# Fitting an antibody to an acidic, partly hydrophobic patch

A surface that mixes carboxylates with nonpolar side chains poses a chemical problem: a binder must shield the greasy groups from water without leaving buried charges unpaired. The target here was an RNA-binding protein from Bacillota, and the binder an antibody Fv, numbered sequentially along each chain.

Target: MEVIKLRDEFIKLGQALKAANLVGSGVEAKMVIQDGEVLVNGEVCTQRGKKLYSGDTVTFADQTIKIEE

Starting binder: VH: EVQLQQSGAELVRAGSSVKMSCKASGYTFTEYFMNWVKQRPGQGLEWIGYIFAELNRIKYNEKFKGKTTLTVDKSSSTAYMQLRSLTSEDSAVYFCARQDLDSGPQGMAYWGQGTTLTVSS VL: DIQMTQTTSSLSASLGDRVTISCRASQDIGNLLNWYQQKPDGTVKLLIYYADKLHSGVPSRFSGSGSGTDYSLTISNLEQEDIATYFCQQSYGGTRTFGGGTKLEIK

Co-folded model of the target and the binder:
Amino acid sequence: MEVIKLRDEFIKLGQALKAANLVGSGVEAKMVIQDGEVLVNGEVCTQRGKKLYSGDTVTFADQTIKIEE
Amino acid sequence: EVQLQQSGAELVRAGSSVKMSCKASGYTFTEYFMNWVKQRPGQGLEWIGYIFAELNRIKYNEKFKGKTTLTVDKSSSTAYMQLRSLTSEDSAVYFCARQDLDSGPQGMAYWGQGTTLTVSS
Amino acid sequence: DIQMTQTTSSLSASLGDRVTISCRASQDIGNLLNWYQQKPDGTVKLLIYYADKLHSGVPSRFSGSGSGTDYSLTISNLEQEDIATYFCQQSYGGTRTFGGGTKLEIK
């Protein structure tokens, strides 16, 4: 499981996907999020600007990342 | 106006391959999903996959991985679907369908007329 | 995979009737549910998206409802042109699964 370390209080969902190299661009992040392909804490999230805090998980393309402080 | 024009009916032998086309017009081809959907005679609809041409991103229904290959030709605004190792179970009408994005998936609003495939032994 | 069940495979009704077609998902799909009409000639049209949003150009006698696992398409004031098969389809998690369809006939 890949881990994303927070630099601030939170990271937005689109930024997290880019930081994990799961997408190559903001356009790709928007596309896969709005298509319902991304899960946050096990549920589909279609909001690219969803704030993720320590302990949150993101699943996309059969990979799960965890957000940690 | 959005139009999806599919290639004509095919009669092919079992074990062979076929490639069918879906020519798009009336919109910016690279900015939308192109889905493919299968319908066996007298049966329901089954999603095969999509291709998103701008990023050349492809997603398949797991059932159709290995059976199908989705491609595009951006210069002609045409999507293609190839089916390999044909059997009688592949005899069906195949649709292409454009899907928009907004605040989530918005259904397949524009459909082609369908291509009928008949696989003979 | 998420399974979509339309328990009623065919339905007969009279002109002017109100009919309701049901669709059940094997899990909560967060209203990521669409309805399609397929005419006898094979033509397919989107009717409803996001469970209850009417697609542009679709007559207002069509409406969608439901949430979670249970969804419905309602057709009020049934007309001859409504002879068709109706499919639900989920879009949760980037996959797409259709229900088996409900064939509507006018008696």

Structures and binding outcomes alike were computational predictions, and none was measured. Below, binder residues are marked heavy or light, and all others belong to the target.

At the outset, the heavy-chain loops lay against the helical residues E28, M31, V32 and D35 and neighbouring E37, while the light chain met D35, G36 and V44.

## Round 1: heavy R57->Y / heavy G104->P / light R96->P

Heavy R57, in CDR-H2, packed on M31 and V32 and formed a salt bridge with E37. Heavy G104 grazed Q34 and T46, and light R96, in CDR-L3, paired with D35. Following these mutations, the complex showed severely impaired predicted binding.

No reliable pose emerged. Removing two partners for carboxylates was a plausible cause, although the prolines might also have distorted the loops.

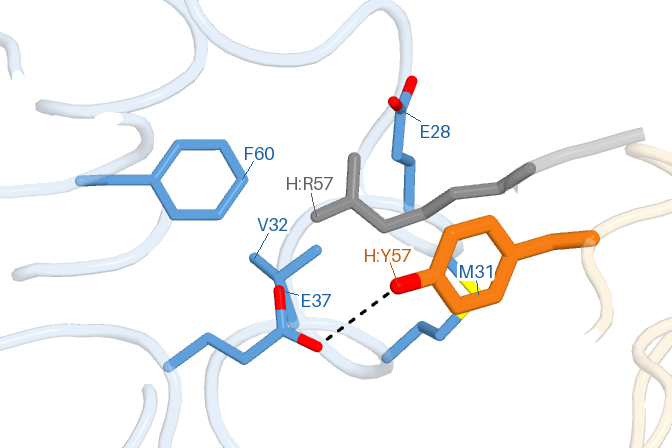
Heavy R57->Y near E28, M31, V32, E37 and F60, with the old side chain gray, the new one orange and target residues blue. Each close-up shows one of several predicted models, with close polar atoms joined by dashes; only those that persist from model to model count as bonds in the text.

## Round 2: heavy G104->S / heavy Q106->L / light K53->N

Of these residues, only heavy G104 reached the target, brushing Q34 and T46. With the mutations in place, predicted affinity held about level.

Heavy L106 packed on D35, while heavy P105 left it. Heavy F52 gained V27 and heavy D102 paired with K30, but the rearrangement brought no evident benefit and was not kept.

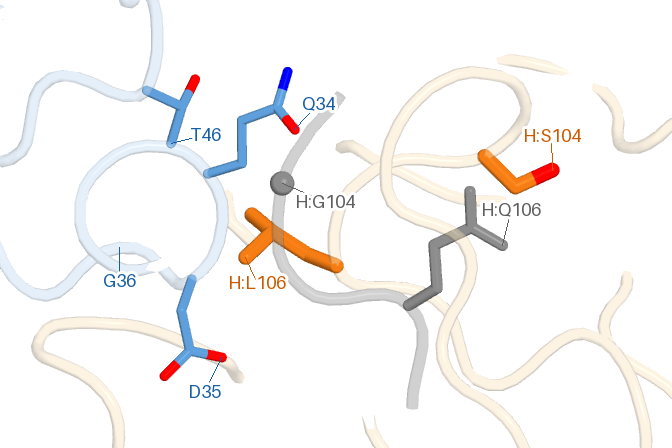
Heavy Q106->L and G104->S near Q34, D35, G36 and T46.

## Round 3: heavy E31->D / heavy R57->I / light G93->R

Heavy E31 had no stable contact, heavy R57 met M31, V32 and E37, and light G93 made a backbone hydrogen bond with G36. The mutations yielded a binder predicted to grip far less firmly than the running best.

The complex could not be placed confidently. Losing heavy R57 was the feature shared with round 1, though neither round isolated it.

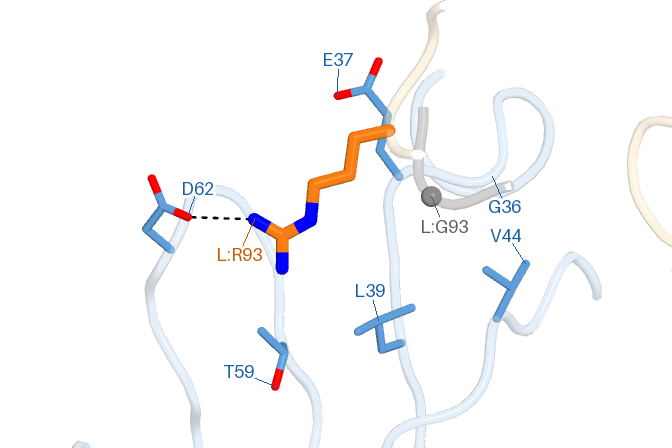
Light G93->R near G36, E37, L39 and V44.

## Round 4: heavy F33->W / heavy L101->E

Both original residues, in CDR-H1 and CDR-H3 respectively, packed on M31 and D35. Following the mutations, modelled binding was impaired.

No dependable pose remained. Glutamate could have been repelled by D35, or tryptophan could have crowded the helix.

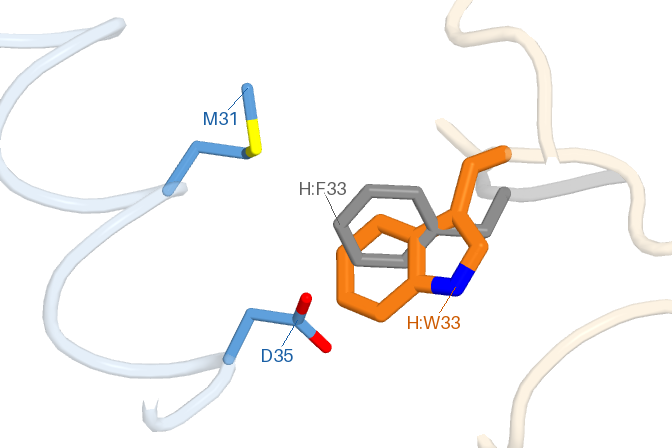
Heavy F33->W laid onto the earlier pose, beside M31 and D35.

## Round 5: light S91->Y

Light S91 made only glancing contact with D35. With tyrosine there, computed affinity stayed about the same.

The ring packed on D35, but heavy P105 lost that contact, and heavy R57 traded V32 and E37 for the L22 backbone. Gains and losses apparently cancelled, and serine stayed.

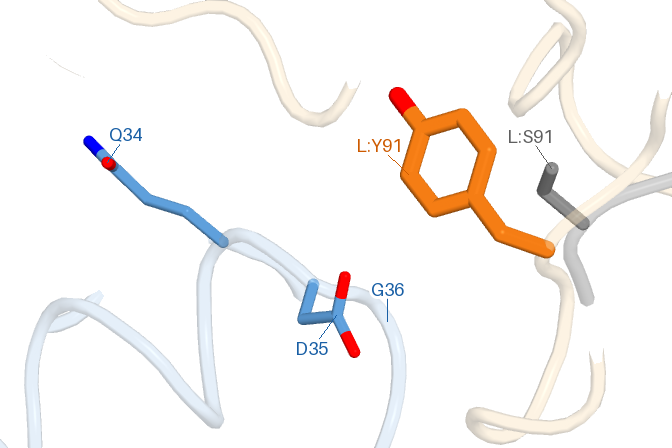
Light S91->Y near Q34, D35 and G36.

## Round 6: heavy L55->F / light G93->Y

Heavy L55, in CDR-H2, rested on E28, and light G93 bonded to the G36 backbone. This pair yielded a binder predicted to grip more firmly, which became the running best.

Heavy F55 covered both V27 and E28. Light Y93 kept the backbone bond and added packing on E37 and L39. Either ring might have helped by burying nonpolar surface, despite the loss of the heavy R57 bridge to E37 and the heavy P105 contact with D35.

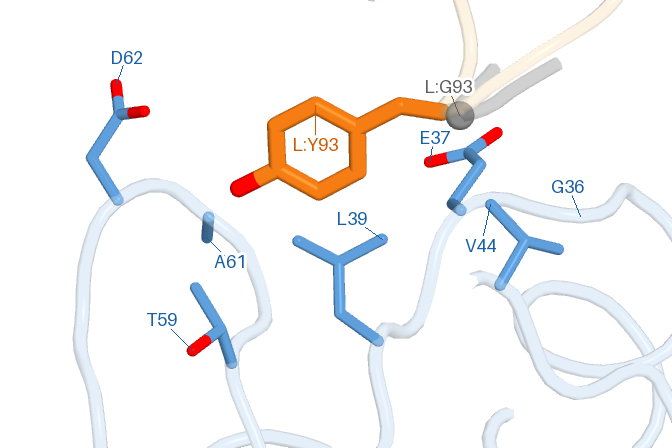
Light G93->Y near G36, E37 and L39.

## Round 7: light Y92->R

Light Y92, in CDR-L3, packed on V44. Following its replacement, the complex showed weaker predicted binding.

Arginine retained V44 and formed a salt bridge with E43, but three contacts disappeared: heavy Q99 with D35, light L32 with V44, and light G94 with G36. The new ion pair probably could not repay that disruption.

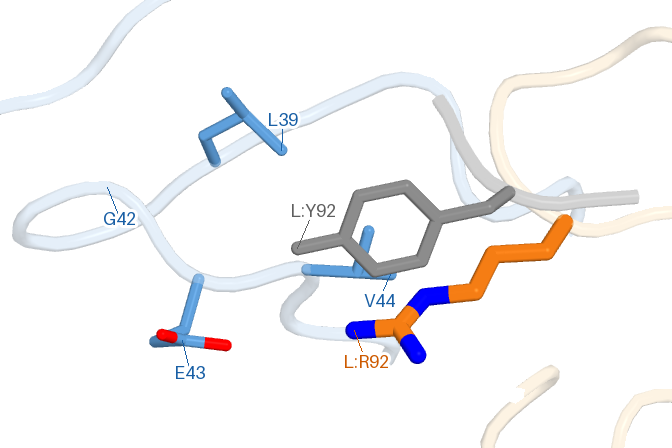
Light Y92->R near G42, E43 and V44.

## Round 8: heavy F55->L / light G94->H

Heavy F55 covered V27 and E28, while light G94 made a backbone hydrogen bond with G36. When both were replaced, expected affinity fell sharply.

No trustworthy pose was found. Because the starting design had accommodated leucine at heavy 55, suspicion fell mainly on histidine, which may not have fitted where glycine had approached the target.

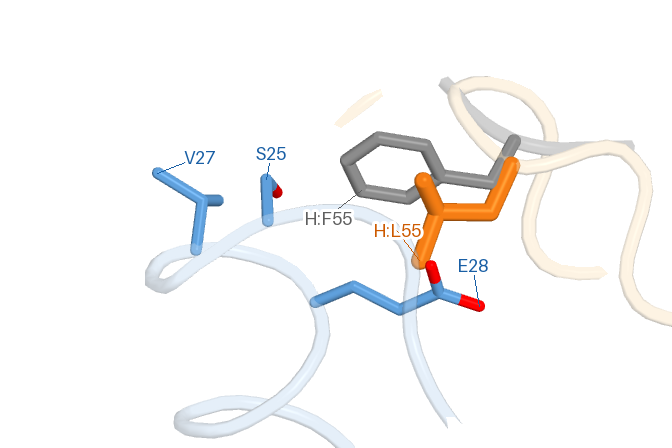
Heavy F55->L laid onto the earlier pose, near S25, V27 and E28.

## Round 9: light L32->F

Light L32, in CDR-L1, lay against V44. Phenylalanine yielded a binder predicted to grip about as firmly as the running best.

The ring reached T46 as well as V44, so there seemed to be room for it but little reward. Leucine was retained.

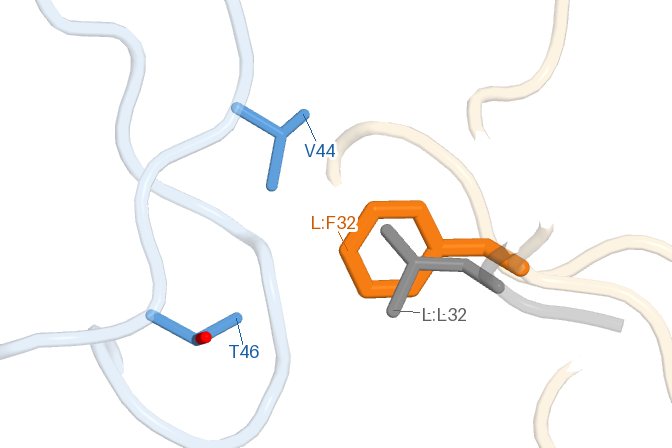
Light L32->F beside V44 and T46.

## Round 10: heavy P105->L

In the running best, heavy P105 of CDR-H3 packed on T46. Following this mutation, computed binding was impaired.

Leucine lost T46 and only skimmed Q34. Proline's ring had probably supplied both a contact and a constraint on the loop.

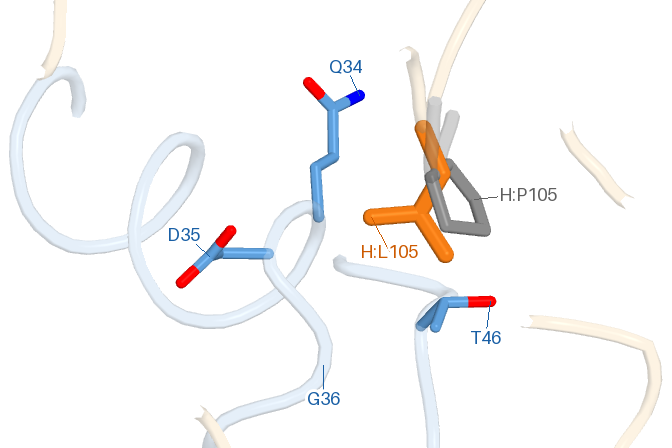
Heavy P105->L near Q34, D35 and T46.

## Round 11: heavy R57->I / heavy G104->P / heavy P105->I

Heavy R57 now paired with E28 and packed on V32 and F60. Heavy G104 brushed Q34, and heavy P105 lay on T46. With all three changed, predicted affinity dropped steeply.

The pose was unresolved. Isoleucine could not replace arginine's salt bridge, and moving the proline may have reshaped CDR-H3.

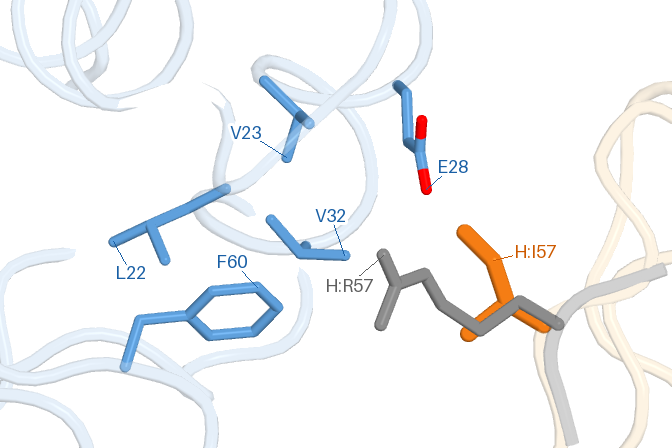
Heavy R57->I laid onto the earlier pose, near E28, V32 and F60.

## Round 12: light L32->Y

Light L32 still packed on V44. Tyrosine yielded a binder modelled to grip less firmly than the running best.

It touched V44 and T46, just as phenylalanine had, so contacts did not explain the difference. The added hydroxyl may have been costly to strip of water.

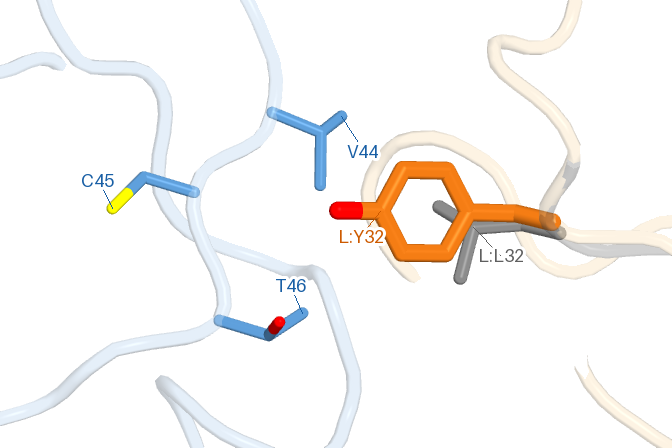
Light L32->Y near V44, C45 and T46.

## Round 13: heavy F55->G / heavy P105->L / light S91->M

Heavy F55 covered V27 and E28, heavy P105 met T46, and light S91 grazed D35 and G36. Following these mutations, predicted binding weakened.

Neither new heavy-chain residue held a contact. Light M91 packed on D35, while heavy Q99 exchanged its D35 hydrogen bond for packing on M31. The proline mutation had already been unfavorable alone, so the cost of losing the aromatic ring remained uncertain.

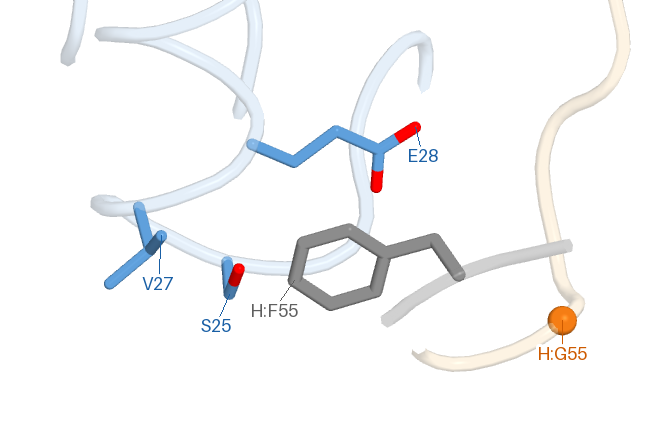
Heavy F55->G near S25, V27 and E28.

## Round 14: heavy R57->K / heavy P105->V

Heavy R57 engaged E28, V32 and F60, and heavy P105 touched T46. With lysine and valine in their places, computed affinity fell.

The pose shifted. Lysine packed on M31 and bridged D35 and E37, while valine made no lasting contact. Heavy Y50 switched from E37 to D35, and heavy Q99 lost its D35 bond. Preserving the charge had not preserved the interface, although either mutation could have been responsible.

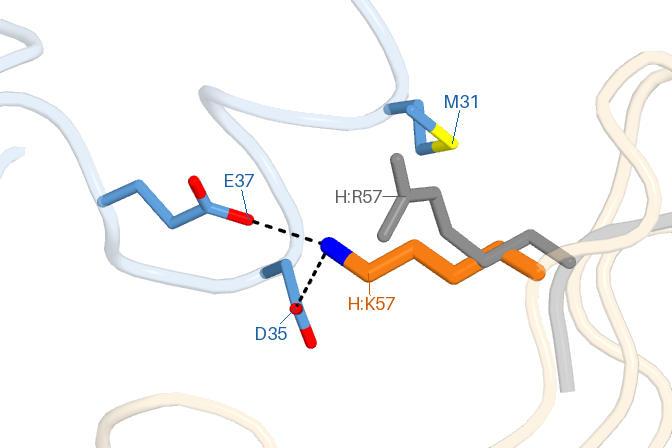
Heavy R57->K near M31, D35 and E37, with the old binder laid onto the new pose.

## Round 15: heavy F52->L

Heavy F52, in CDR-H2, packed on M31. Leucine yielded a binder predicted to grip more firmly, and it was carried forward.

The M31 contact persisted, while light G94 lost its bond to G36. These contacts did not account for the gain, but a smaller side chain may have fitted the methionine more comfortably.

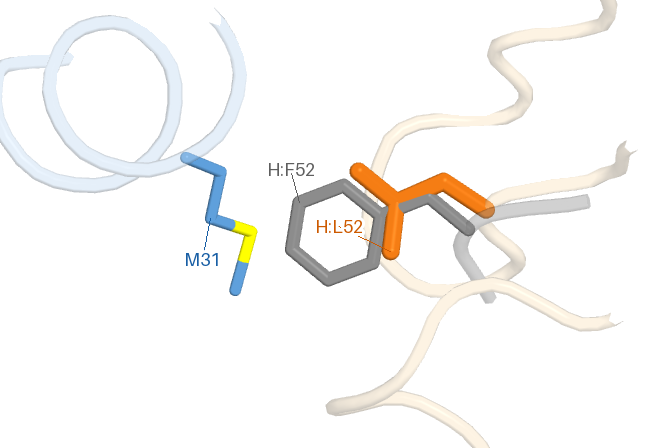
Heavy F52->L beside M31.

## Round 16: heavy K59->N

Heavy K59 lay at the fringe of E37. Following the mutation, modelled binding was essentially unchanged.

Asparagine was equally peripheral, and light Y93 picked up T59. The positive charge apparently mattered little here, and the running best stood.

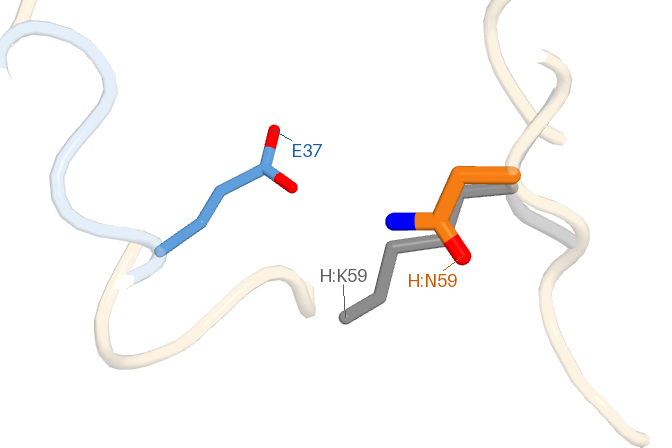
Heavy K59->N beside E37.

## Round 17: heavy D102->Q / light Y93->G / light R96->K

Heavy D102 grazed Q34, and light R96 paired with D35. Light Y93 packed on E37 and L39 and bonded to the G36 and D62 backbones. With these mutations, predicted affinity rose, giving a new running best.

Light K96 kept the salt bridge and light G93 the G36 bond. Light G94 regained G36, and light L32 added T46. Heavy Q102 had no steady contact, but removing a negative charge near an acidic surface might have helped. No mutation could be credited separately, though the tyrosine appeared dispensable.

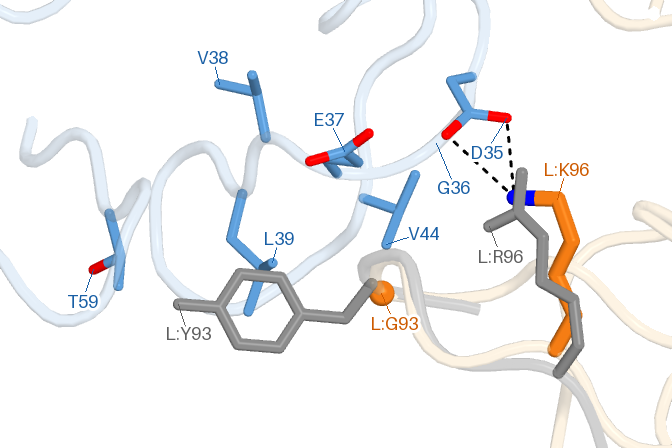
Light Y93->G and R96->K near D35, G36, E37 and L39.

## Round 18: light L32->M / light K96->L

Light L32 packed on V44 and T46, and light K96 paired with D35. The mutations yielded a binder expected to grip far less firmly than the running best.

No convincing pose survived. Depriving D35 of its positive partner, as in round 1, was the likelier cause, though methionine was not tested alone.

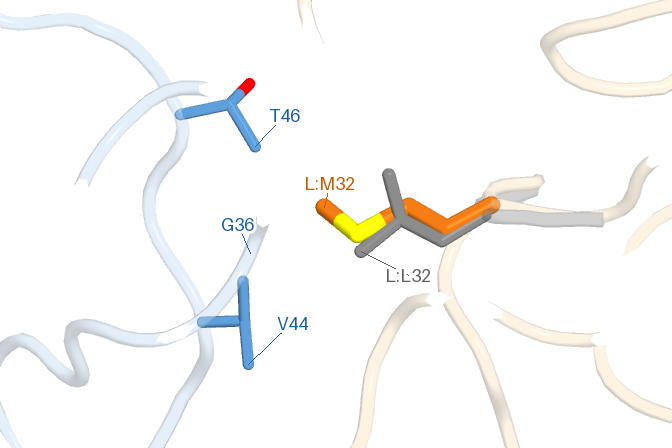
Light L32->M laid onto the earlier pose, near G36, V44 and T46.

## The resulting design

The best design came from round 17. It carried heavy F52->L / heavy L55->F / heavy D102->Q / light R96->K, had a confidently modelled interface, and was predicted to bind far better than the start.

Final binder: VH: EVQLQQSGAELVRAGSSVKMSCKASGYTFTEYFMNWVKQRPGQGLEWIGYILAEFNRIKYNEKFKGKTTLTVDKSSSTAYMQLRSLTSEDSAVYFCARQDLQSGPQGMAYWGQGTTLTVSS VL: DIQMTQTTSSLSASLGDRVTISCRASQDIGNLLNWYQQKPDGTVKLLIYYADKLHSGVPSRFSGSGSGTDYSLTISNLEQEDIATYFCQQSYGGTKTFGGGTKLEIK

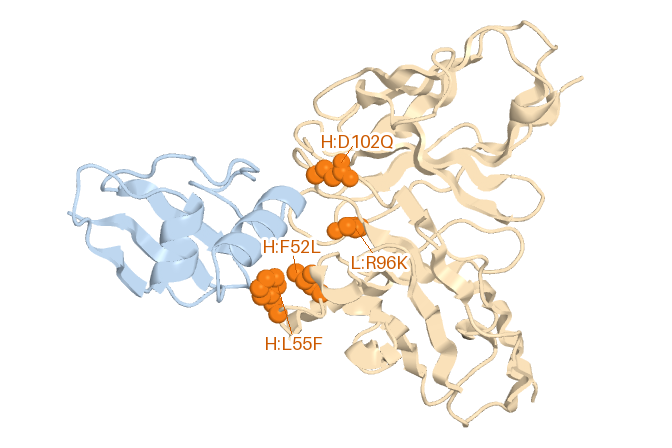
The final complex, with the target pale blue, the binder pale orange and side chains differing from the start as orange spheres.

## What this target wants

The predictions favored nonpolar packing on the helix, with polar partners for the carboxylates. Heavy F33, L52 and L101 surrounded M31, and aromatic heavy F55 covered V27 and E28. D35 took arginine or lysine at light 96 and a hydrogen bond from heavy Q99, while heavy Y50 bonded to E37. Heavy R57 engaged E28, L22 and F60. Every variant lacking it fared worse, though always with other mutations present.

Beyond the helix, the models favored glycines at light 93 and 94 for backbone bonds to G36, tyrosine at light 92 and leucine or phenylalanine at light 32 against V44, and proline at heavy 105 against T46.

The predictions argued against removing the positive charges at heavy 57 or light 96, replacing heavy P105, or placing tyrosine at light 32 or arginine at light 92. More tentatively, they disfavored an acid at heavy 101 and bulk at light 94.